# Editing a minibinder against a Cro/CI family regulator

The target was a Cro/CI family transcriptional regulator from Bacillaceae, possibly a single domain of it. Its site was a mostly helical surface on which lysines and arginines lay alongside small and polar side chains.

Target sequence: MPVKNNIKQIRKERGIKQLKMAEDLQVTRQTFTAIENNKYNPSLELALKIVKYFDVPLQDVFILEEEEKK

Starting minibinder, 93 residues: SARMALLRALKKAKKLVRKFPGIKGYHKAMDKMDKVERALKKGKLTNDALNELGFLFQTALQRVDKALKGTKDEKKYSKQFNEILDVIDDHIQ

Here is the predicted structure of the unmutated complex.
Amino acid sequence: MPVKNNIKQIRKERGIKQLKMAEDLQVTRQTFTAIENNKYNPSLELALKIVKYFDVPLQDVFILEEEEKK
Amino acid sequence: SARMALLRALKKAKKLVRKFPGIKGYHKAMDKMDKVERALKKGKLTNDALNELGFLFQTALQRVDKALKGTKDEKKYSKQFNEILDVIDDHIQ
């Protein structure tokens, strides 16, 4: 189950295109789009690069939530 | 309008994918684009449908690039694919 993230929200707020960010992070557009749409988690390295790219705290980008469903 | 921009992008996407009928998932991609086109004409398109369309078209690009790897045409169609994907992304919230 992928960790919830705010990548698409932050990217769109800053006016950054998917292709530009994918190229800047040296990943395919498909990989970046899947991550920002919560299809799967990035590697730890890529997650840290995304956080550095946005220059915000990690917890602003990746959301650790306790599941309350039983 | 946003609907007309998406319809124009879908027409271009279908034309582009038809150039590669041998790629894996060709019929699935064509069927999805037809479904999205019908929904757009009815004013009933959702973000989920746009995201799904984007992933199918990105998968088609990946398979086209793989089929052309090592040839003189490698990456020949990437600009066209990416332009269409940009239009789709512009209309997702």

Nothing was measured in a laboratory: structures were predicted, and each effect was judged by a computed interface score.

The binder's third helix faced target Gln30, Thr33 and Ala34, while its fourth brought aspartates to target Arg11, Lys12, Lys17 and Arg29. At each step, a script edited the best design so far.

## Step 1: Lys32Met, Gly54Gln and Gln62Asn

Binder Lys32 and Gly54 had no lasting contact with the target, whereas Gln62 hydrogen-bonded to target Gln30. The modelled interaction got stronger, and all three edits were kept.

Gln54 lay against target Thr33 and hydrogen-bonded to Asn37, although binder Phe55 lost its contact with Thr33. Asn62 preserved the bond to target Gln30, and Met32 stayed outside the interface. Giving position 54 a polar side chain was the likeliest benefit, but it was not tested alone.

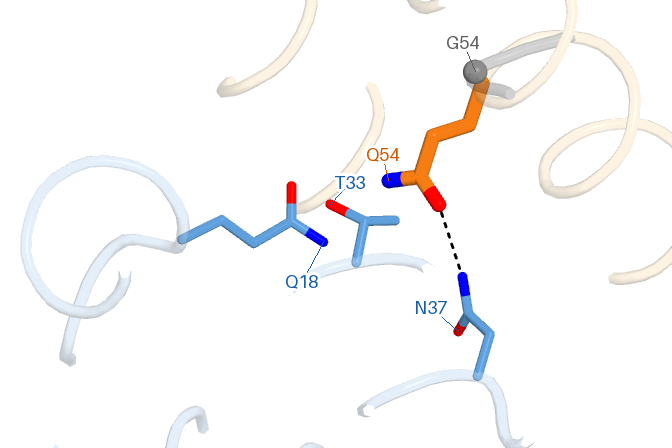
Gly54Gln is shown with the old residue in gray, the new side chain in orange, and target Gln18, Thr33 and Asn37 in blue. The close-ups each come from a single predicted structure, whose polar contacts are dashed; the discussion ignores those that don't recur across predictions.

## Step 2: Gln54Arg, Asn62Asp and Gln93Ala

Binder Gln54 and Asn62 hydrogen-bonded to target Asn37 and Gln30, respectively, and Gln93 grazed target Lys8. Replacing them brought a large predicted loss, and the variant was dropped. It could not be placed reliably on the target, so its contacts were unknown. An added arginine may have suited this positively charged site poorly.

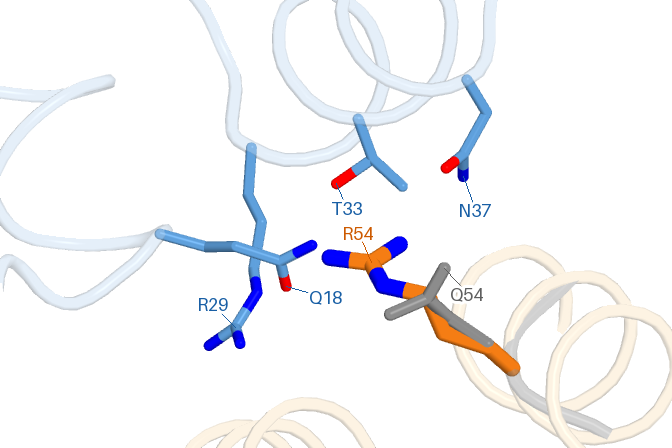
Gln54Arg is overlaid on the earlier pose, near target Gln18, Arg29, Thr33 and Asn37.

## Step 3: Leu85Phe and Asp89Ser

Binder Leu85 rested against target Arg29, while Asp89 formed salt bridges with target Arg11 and Lys12 and a hydrogen bond with Gln18. The variant was expected to be a much weaker binder and was discarded. No dependable complex emerged. Serine lacks the charge for salt bridges, and a rigid phenyl ring may have crowded Arg29.

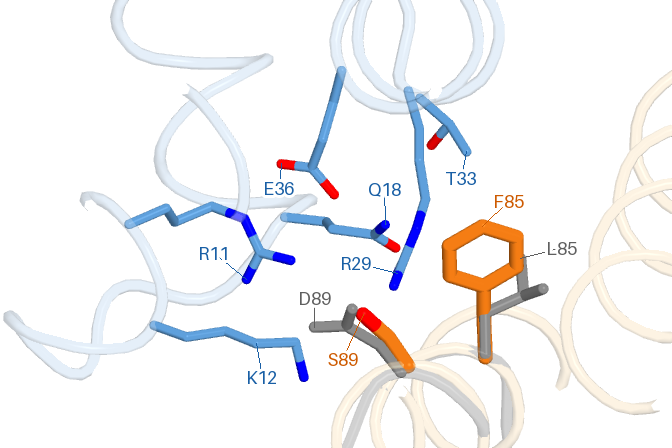
Asp89Ser and Leu85Phe are superimposed on the earlier pose, beside target Arg11, Lys12, Gln18 and Arg29.

## Step 4: Asn51Asp, Ile92Leu and Gln93Asp

Binder Asn51 brushed target Lys8 and Asn37. Ile92 leaned on target Lys8, which Gln93 only just reached, and shared a backbone hydrogen bond with target Lys12. The score was essentially unchanged, and the edits were not adopted.

Leu92 retained the backbone bond, but neither new aspartate formed a salt bridge, and binder Gln54 lost its bond to target Asn37. Extra negative charge apparently offered little without a well-placed partner.

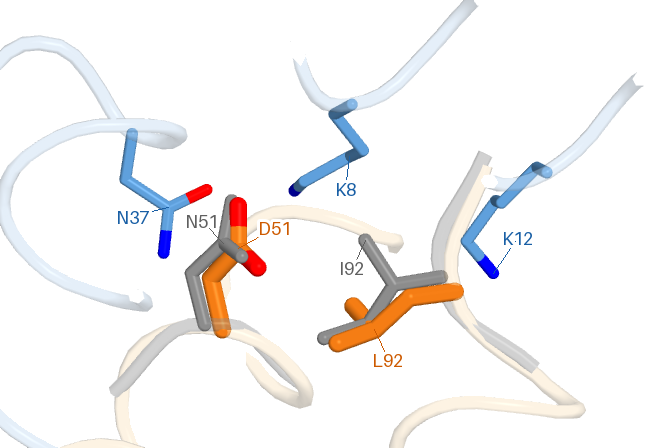
Ile92Leu and Asn51Asp appear with target Lys8, Lys12 and Asn37.

## Step 5: Phe55Trp, Asn62Trp and Ile92Lys

Binder Phe55 had no persistent partner at this stage, Asn62 bonded to target Gln30, and Ile92 met target Lys8 and Lys12. The combination was far inferior by the score and was set aside. Its placement was uncertain, but the tryptophans may have been too bulky, and Lys92 may have been repelled by the target's lysines.

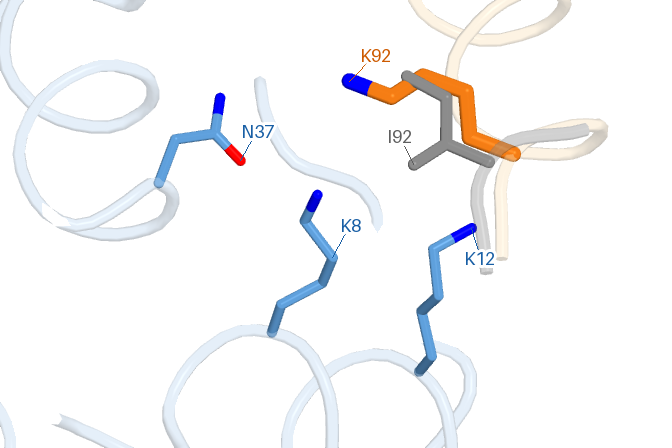
Ile92Lys is drawn beside target Lys8, Lys12 and Asn37.

## Step 6: Gln54Phe, Gln58Leu and Asp89Ser

Binder Gln54 and Gln58 hydrogen-bonded to target Asn37 and Thr33, respectively, and Asp89 paired with target Arg11 and Lys12. The modelled interaction got much weaker, so the earlier residues stayed. No trustworthy pose was found. The hydrophobic replacements could not make those hydrogen bonds, nor serine the salt bridges, and any of these losses could have mattered.

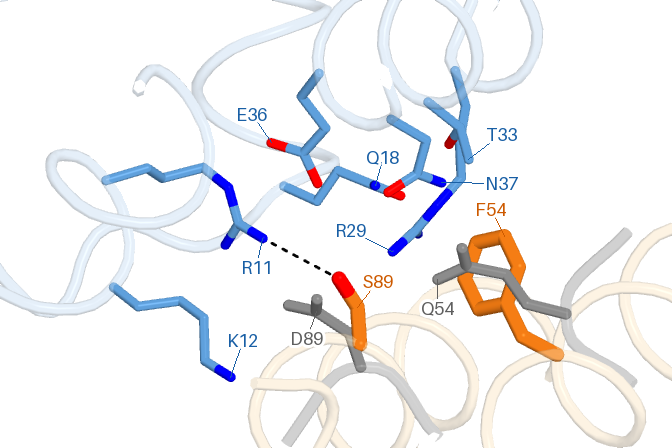
Asp89Ser and Gln54Phe are shown with target Arg11, Lys12, Thr33 and Asn37.

## Step 7: Asn82Glu and Leu85Gln

Binder Asn82 touched target Leu19 and hydrogen-bonded to Arg29, against which binder Leu85 also lay. These edits were expected to hurt greatly and were not retained. The binding geometry was unresolved. Although glutamate can pair with arginine, it may have been too long here, while glutamine gave up leucine's nonpolar surface.

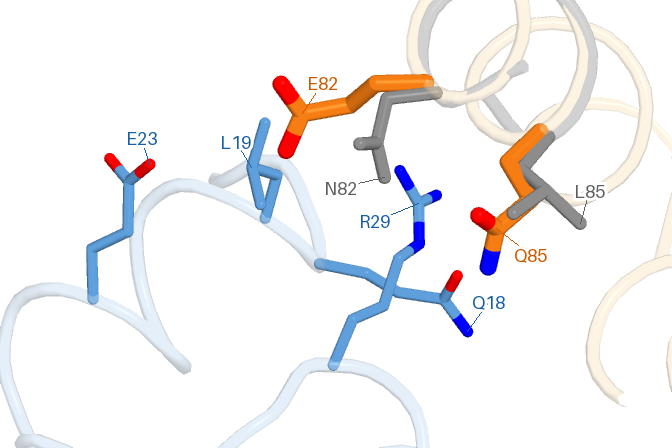
Asn82Glu and Leu85Gln are mapped onto the earlier pose, near target Leu19, Glu23 and Arg29.

## Step 8: Phe55Trp and Leu85Pro

Binder Phe55 lacked a stable contact, and Leu85 sat in the fourth helix against target Arg29. A predicted loss followed, and both edits were abandoned. The model gave no reliable arrangement. Proline, which lacks the backbone hydrogen needed for helical bonding, may have distorted the helix, though tryptophan could also have contributed.

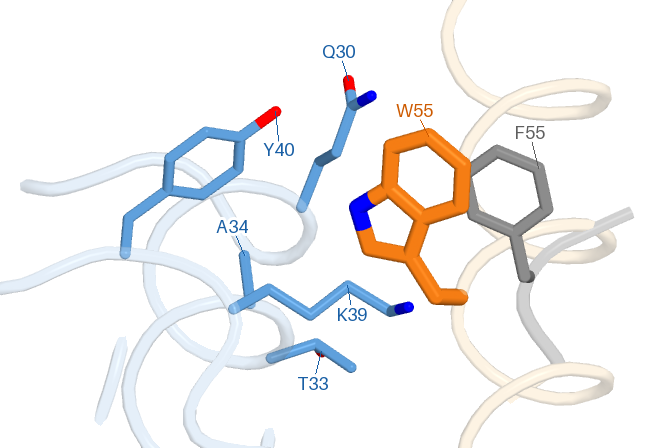
Phe55Trp appears among target Thr33, Ala34, Lys39 and Tyr40.

## Step 9: Gln54Asn, Asp89His and Gln93Met

Binder Gln54 reached target Thr33 and Asn37, Asp89 engaged target Arg11, Lys12 and Gln18, and Gln93 skimmed target Lys8. Much weaker binding was predicted, and the variant was dropped. Its contacts could not be established. Histidine removed the negative charge at 89, and asparagine may have fallen short of glutamine's partners.

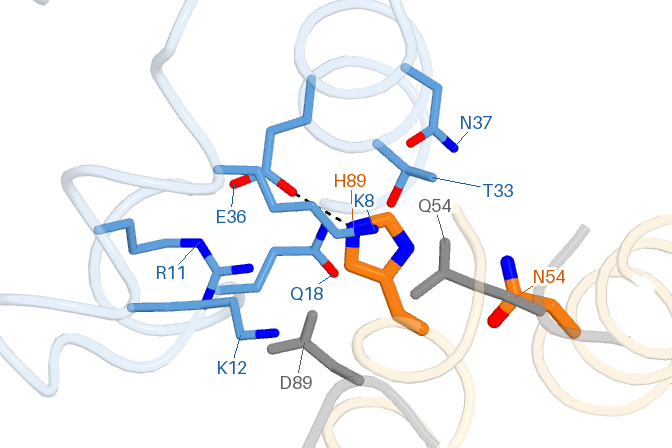
Asp89His and Gln54Asn are seen with target Arg11, Lys12, Thr33 and Asn37.

## Step 10: Asn82Asp and Leu85Ile

Binder Asn82 and Leu85 both contacted target Arg29, and the asparagine also met target Leu19. The result was inferior by the score and was not kept. With no dependable pose, contacts could not explain the loss. Both edits preserved size, so the missing amide or isoleucine's branching near the backbone may have mattered.

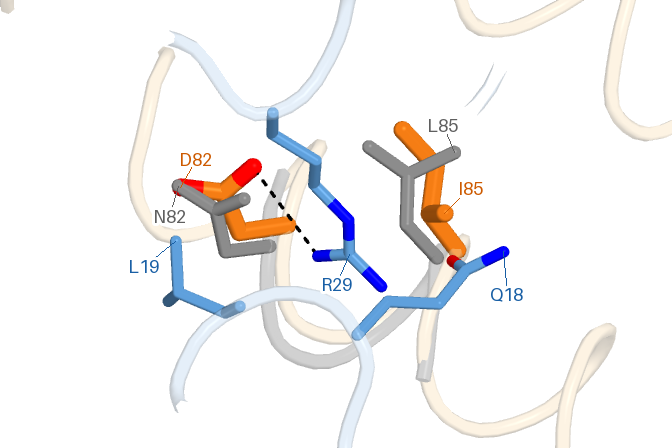
Asn82Asp and Leu85Ile are drawn with target Gln18, Leu19 and Arg29.

## Step 11: Asn51Tyr and Asp89Asn

Binder Asn51 lightly touched target Lys8 and Asn37, while Asp89 bridged target Arg11 and Lys12. The modelled interaction weakened, leaving the step 1 design in place. The variant had no well-defined position. Asparagine resembles aspartate without its charge, which suggested lost electrostatic attraction, although tyrosine's bulk was another possible cause.

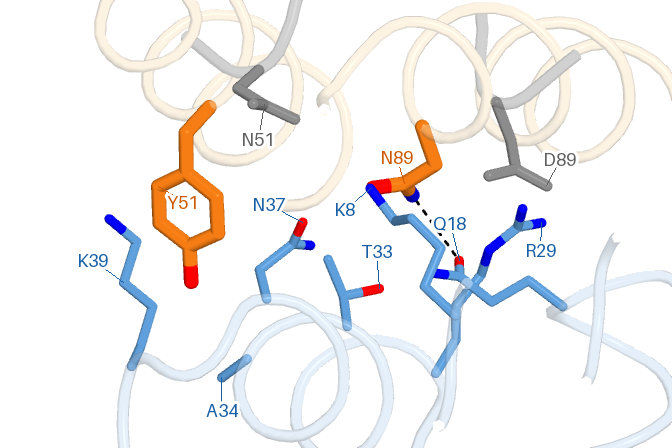
Asp89Asn and Asn51Tyr appear with target Lys8, Gln18, Asn37 and Lys39.

## Step 12: Phe55Tyr and Leu85Met

Binder Phe55 still had no consistent contact, and Leu85 lay against target Arg29. This pair produced a predicted gain and gave the new best design so far.

Tyr55 settled against target Ala34 and Lys39, and Met85 maintained the Arg29 contact. Binder Glu52 gained a salt bridge to target Lys39, and binder Gln54 a hydrogen bond to target Lys8. Meanwhile, Gln58 lost its hydrogen bond to target Thr33, Asn82 its contact with target Leu19, and Asp89 its salt bridge to target Lys12. Tyrosine may have seated the third helix better while flexible methionine accommodated Arg29, but their contributions could not be separated.

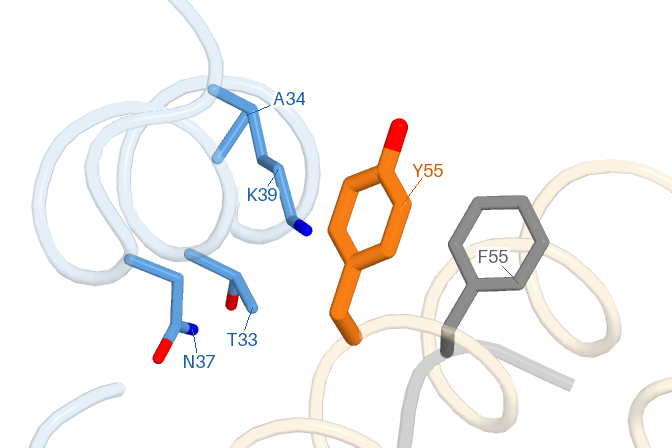
Phe55Tyr is shown beside target Thr33, Ala34, Asn37 and Lys39.

## Step 13: Asn62His and Asp86Gly

Binder Asn62 hydrogen-bonded to target Gln30, and Asp86 formed a salt bridge with target Arg29. Together the edits were expected to hurt, and neither was kept. His62 touched Gln30 without a hydrogen bond, while Gly86 held no contact. The lost polar interactions, perhaps with glycine's tendency to loosen helices, offered a plausible explanation.

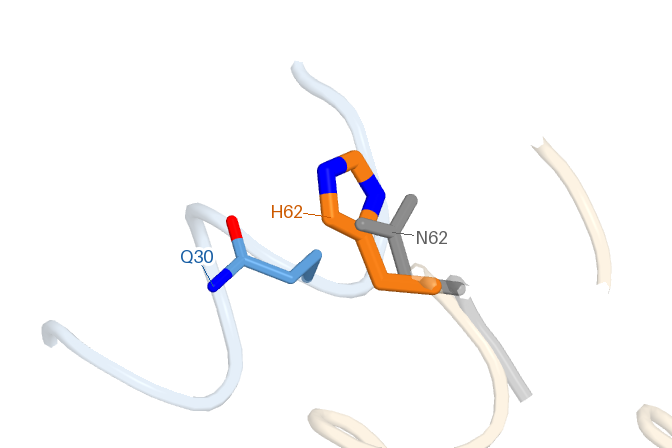
Asn62His is pictured with target Gln30.

## Step 14: Asn51Thr and Tyr55Phe

Binder Asn51 now hydrogen-bonded to target Lys8, and Tyr55 rested on target Ala34 and Lys39. The variant was expected to be a weaker binder and was discarded.

Thr51 only grazed target Lys8 and Asn37, whereas Phe55 spread across target Thr33, Ala34, Asn37 and Lys39. Some fourth-helix contacts returned, but binder Glu52 lost its salt bridge, and Gln54 traded target Lys8 and Thr33 for Gln18. The polar links to the target's lysines may have outweighed broader ring contact.

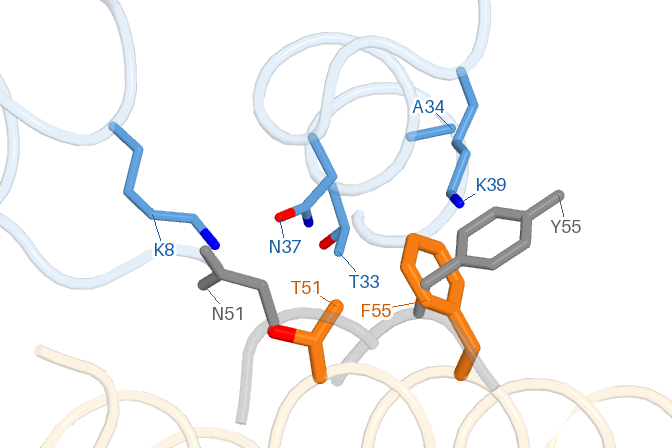
Tyr55Phe and Asn51Thr appear near target Lys8, Ala34, Asn37 and Lys39.

## Step 15: Asn51Asp and Asp89Asn

Binder Asn51 bonded to target Lys8, and Asp89 paired with target Arg11. The predicted loss was large, so the step 12 design stood. No reliable complex was obtained. Net charge was unchanged, suggesting that its location mattered. Because Asn51Asp had been tolerated in step 4, albeit among different edits, Asp89Asn was the likelier cause.

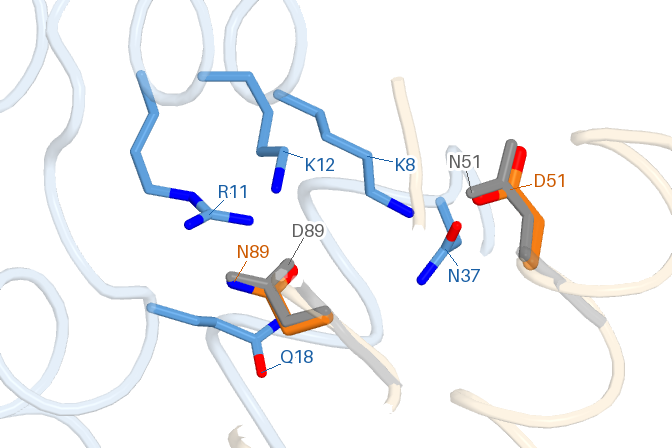
Asp89Asn and Asn51Asp are overlaid on the earlier pose, with target Lys8, Arg11, Lys12 and Asn37.

## Step 16: Gln58Ala and Thr59Asn

Binder Gln58 lay against target Arg29, Gln30 and Thr33, while Thr59 had no regular partner. The variant was superior by the score, and both edits were kept.

Ala58 still touched target Gln30 and Thr33, and Asn59 hydrogen-bonded to Gln30. Binder Leu61 reached target Arg29, Asn82 regained target Leu19, and Asp89 recovered its salt bridge to target Lys12. A smaller residue at 58 may have allowed a closer fit, though the new hydrogen bond could equally have helped.

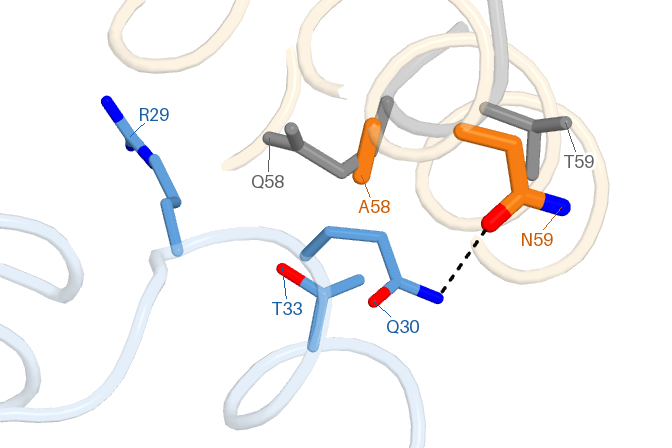
Gln58Ala and Thr59Asn are shown with target Arg29, Gln30 and Thr33.

## The final design

The step 16 design was the best overall, with a confidently modelled interface and much stronger predicted binding than the start. It carried Lys32Met, Gly54Gln, Phe55Tyr, Gln58Ala, Thr59Asn, Gln62Asn and Leu85Met.

Final sequence: SARMALLRALKKAKKLVRKFPGIKGYHKAMDMMDKVERALKKGKLTNDALNELQYLFANALNRVDKALKGTKDEKKYSKQFNEIMDVIDDHIQ

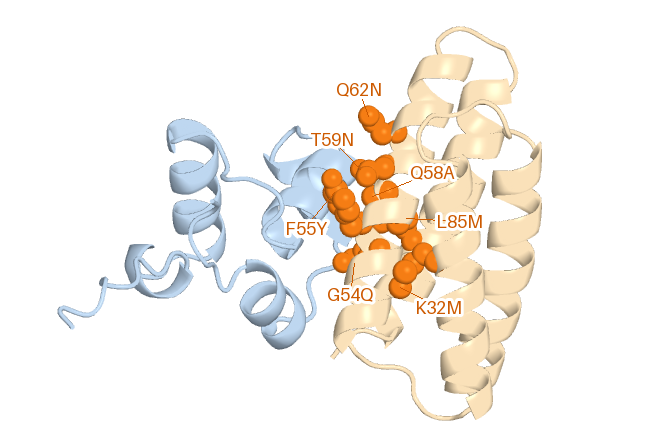
The final complex shows the target in pale blue, the binder in pale orange, and side chains changed from the start as orange spheres.

## What this target wanted from a binder

On the binder's fourth helix, the predictions favored acids placed directly against basic partners: Asp89 at target Arg11 and Lys12, and Asp86 at target Arg29. Binder Asp90 paired with target Lys17 but was never varied. Around Arg29, they favored asparagine at binder position 82 and flexible, nonpolar methionine or leucine at 85.

On the third helix, they favored neutral amides: Asn51 and Gln54 toward target Lys8 and Asn37, and Asn59 and Asn62 around target Gln30. Small Ala58 fitted against target Thr33, while Tyr55 and Glu52 engaged target Lys39.

The predictions argued most consistently against removing the charge at 89. Acids at 82, tryptophan at 55, and aromatic, polar, beta-branched or helix-breaking residues at 85 also accompanied predicted losses. Because edits always came in groups, these preferences for individual positions remained inferences.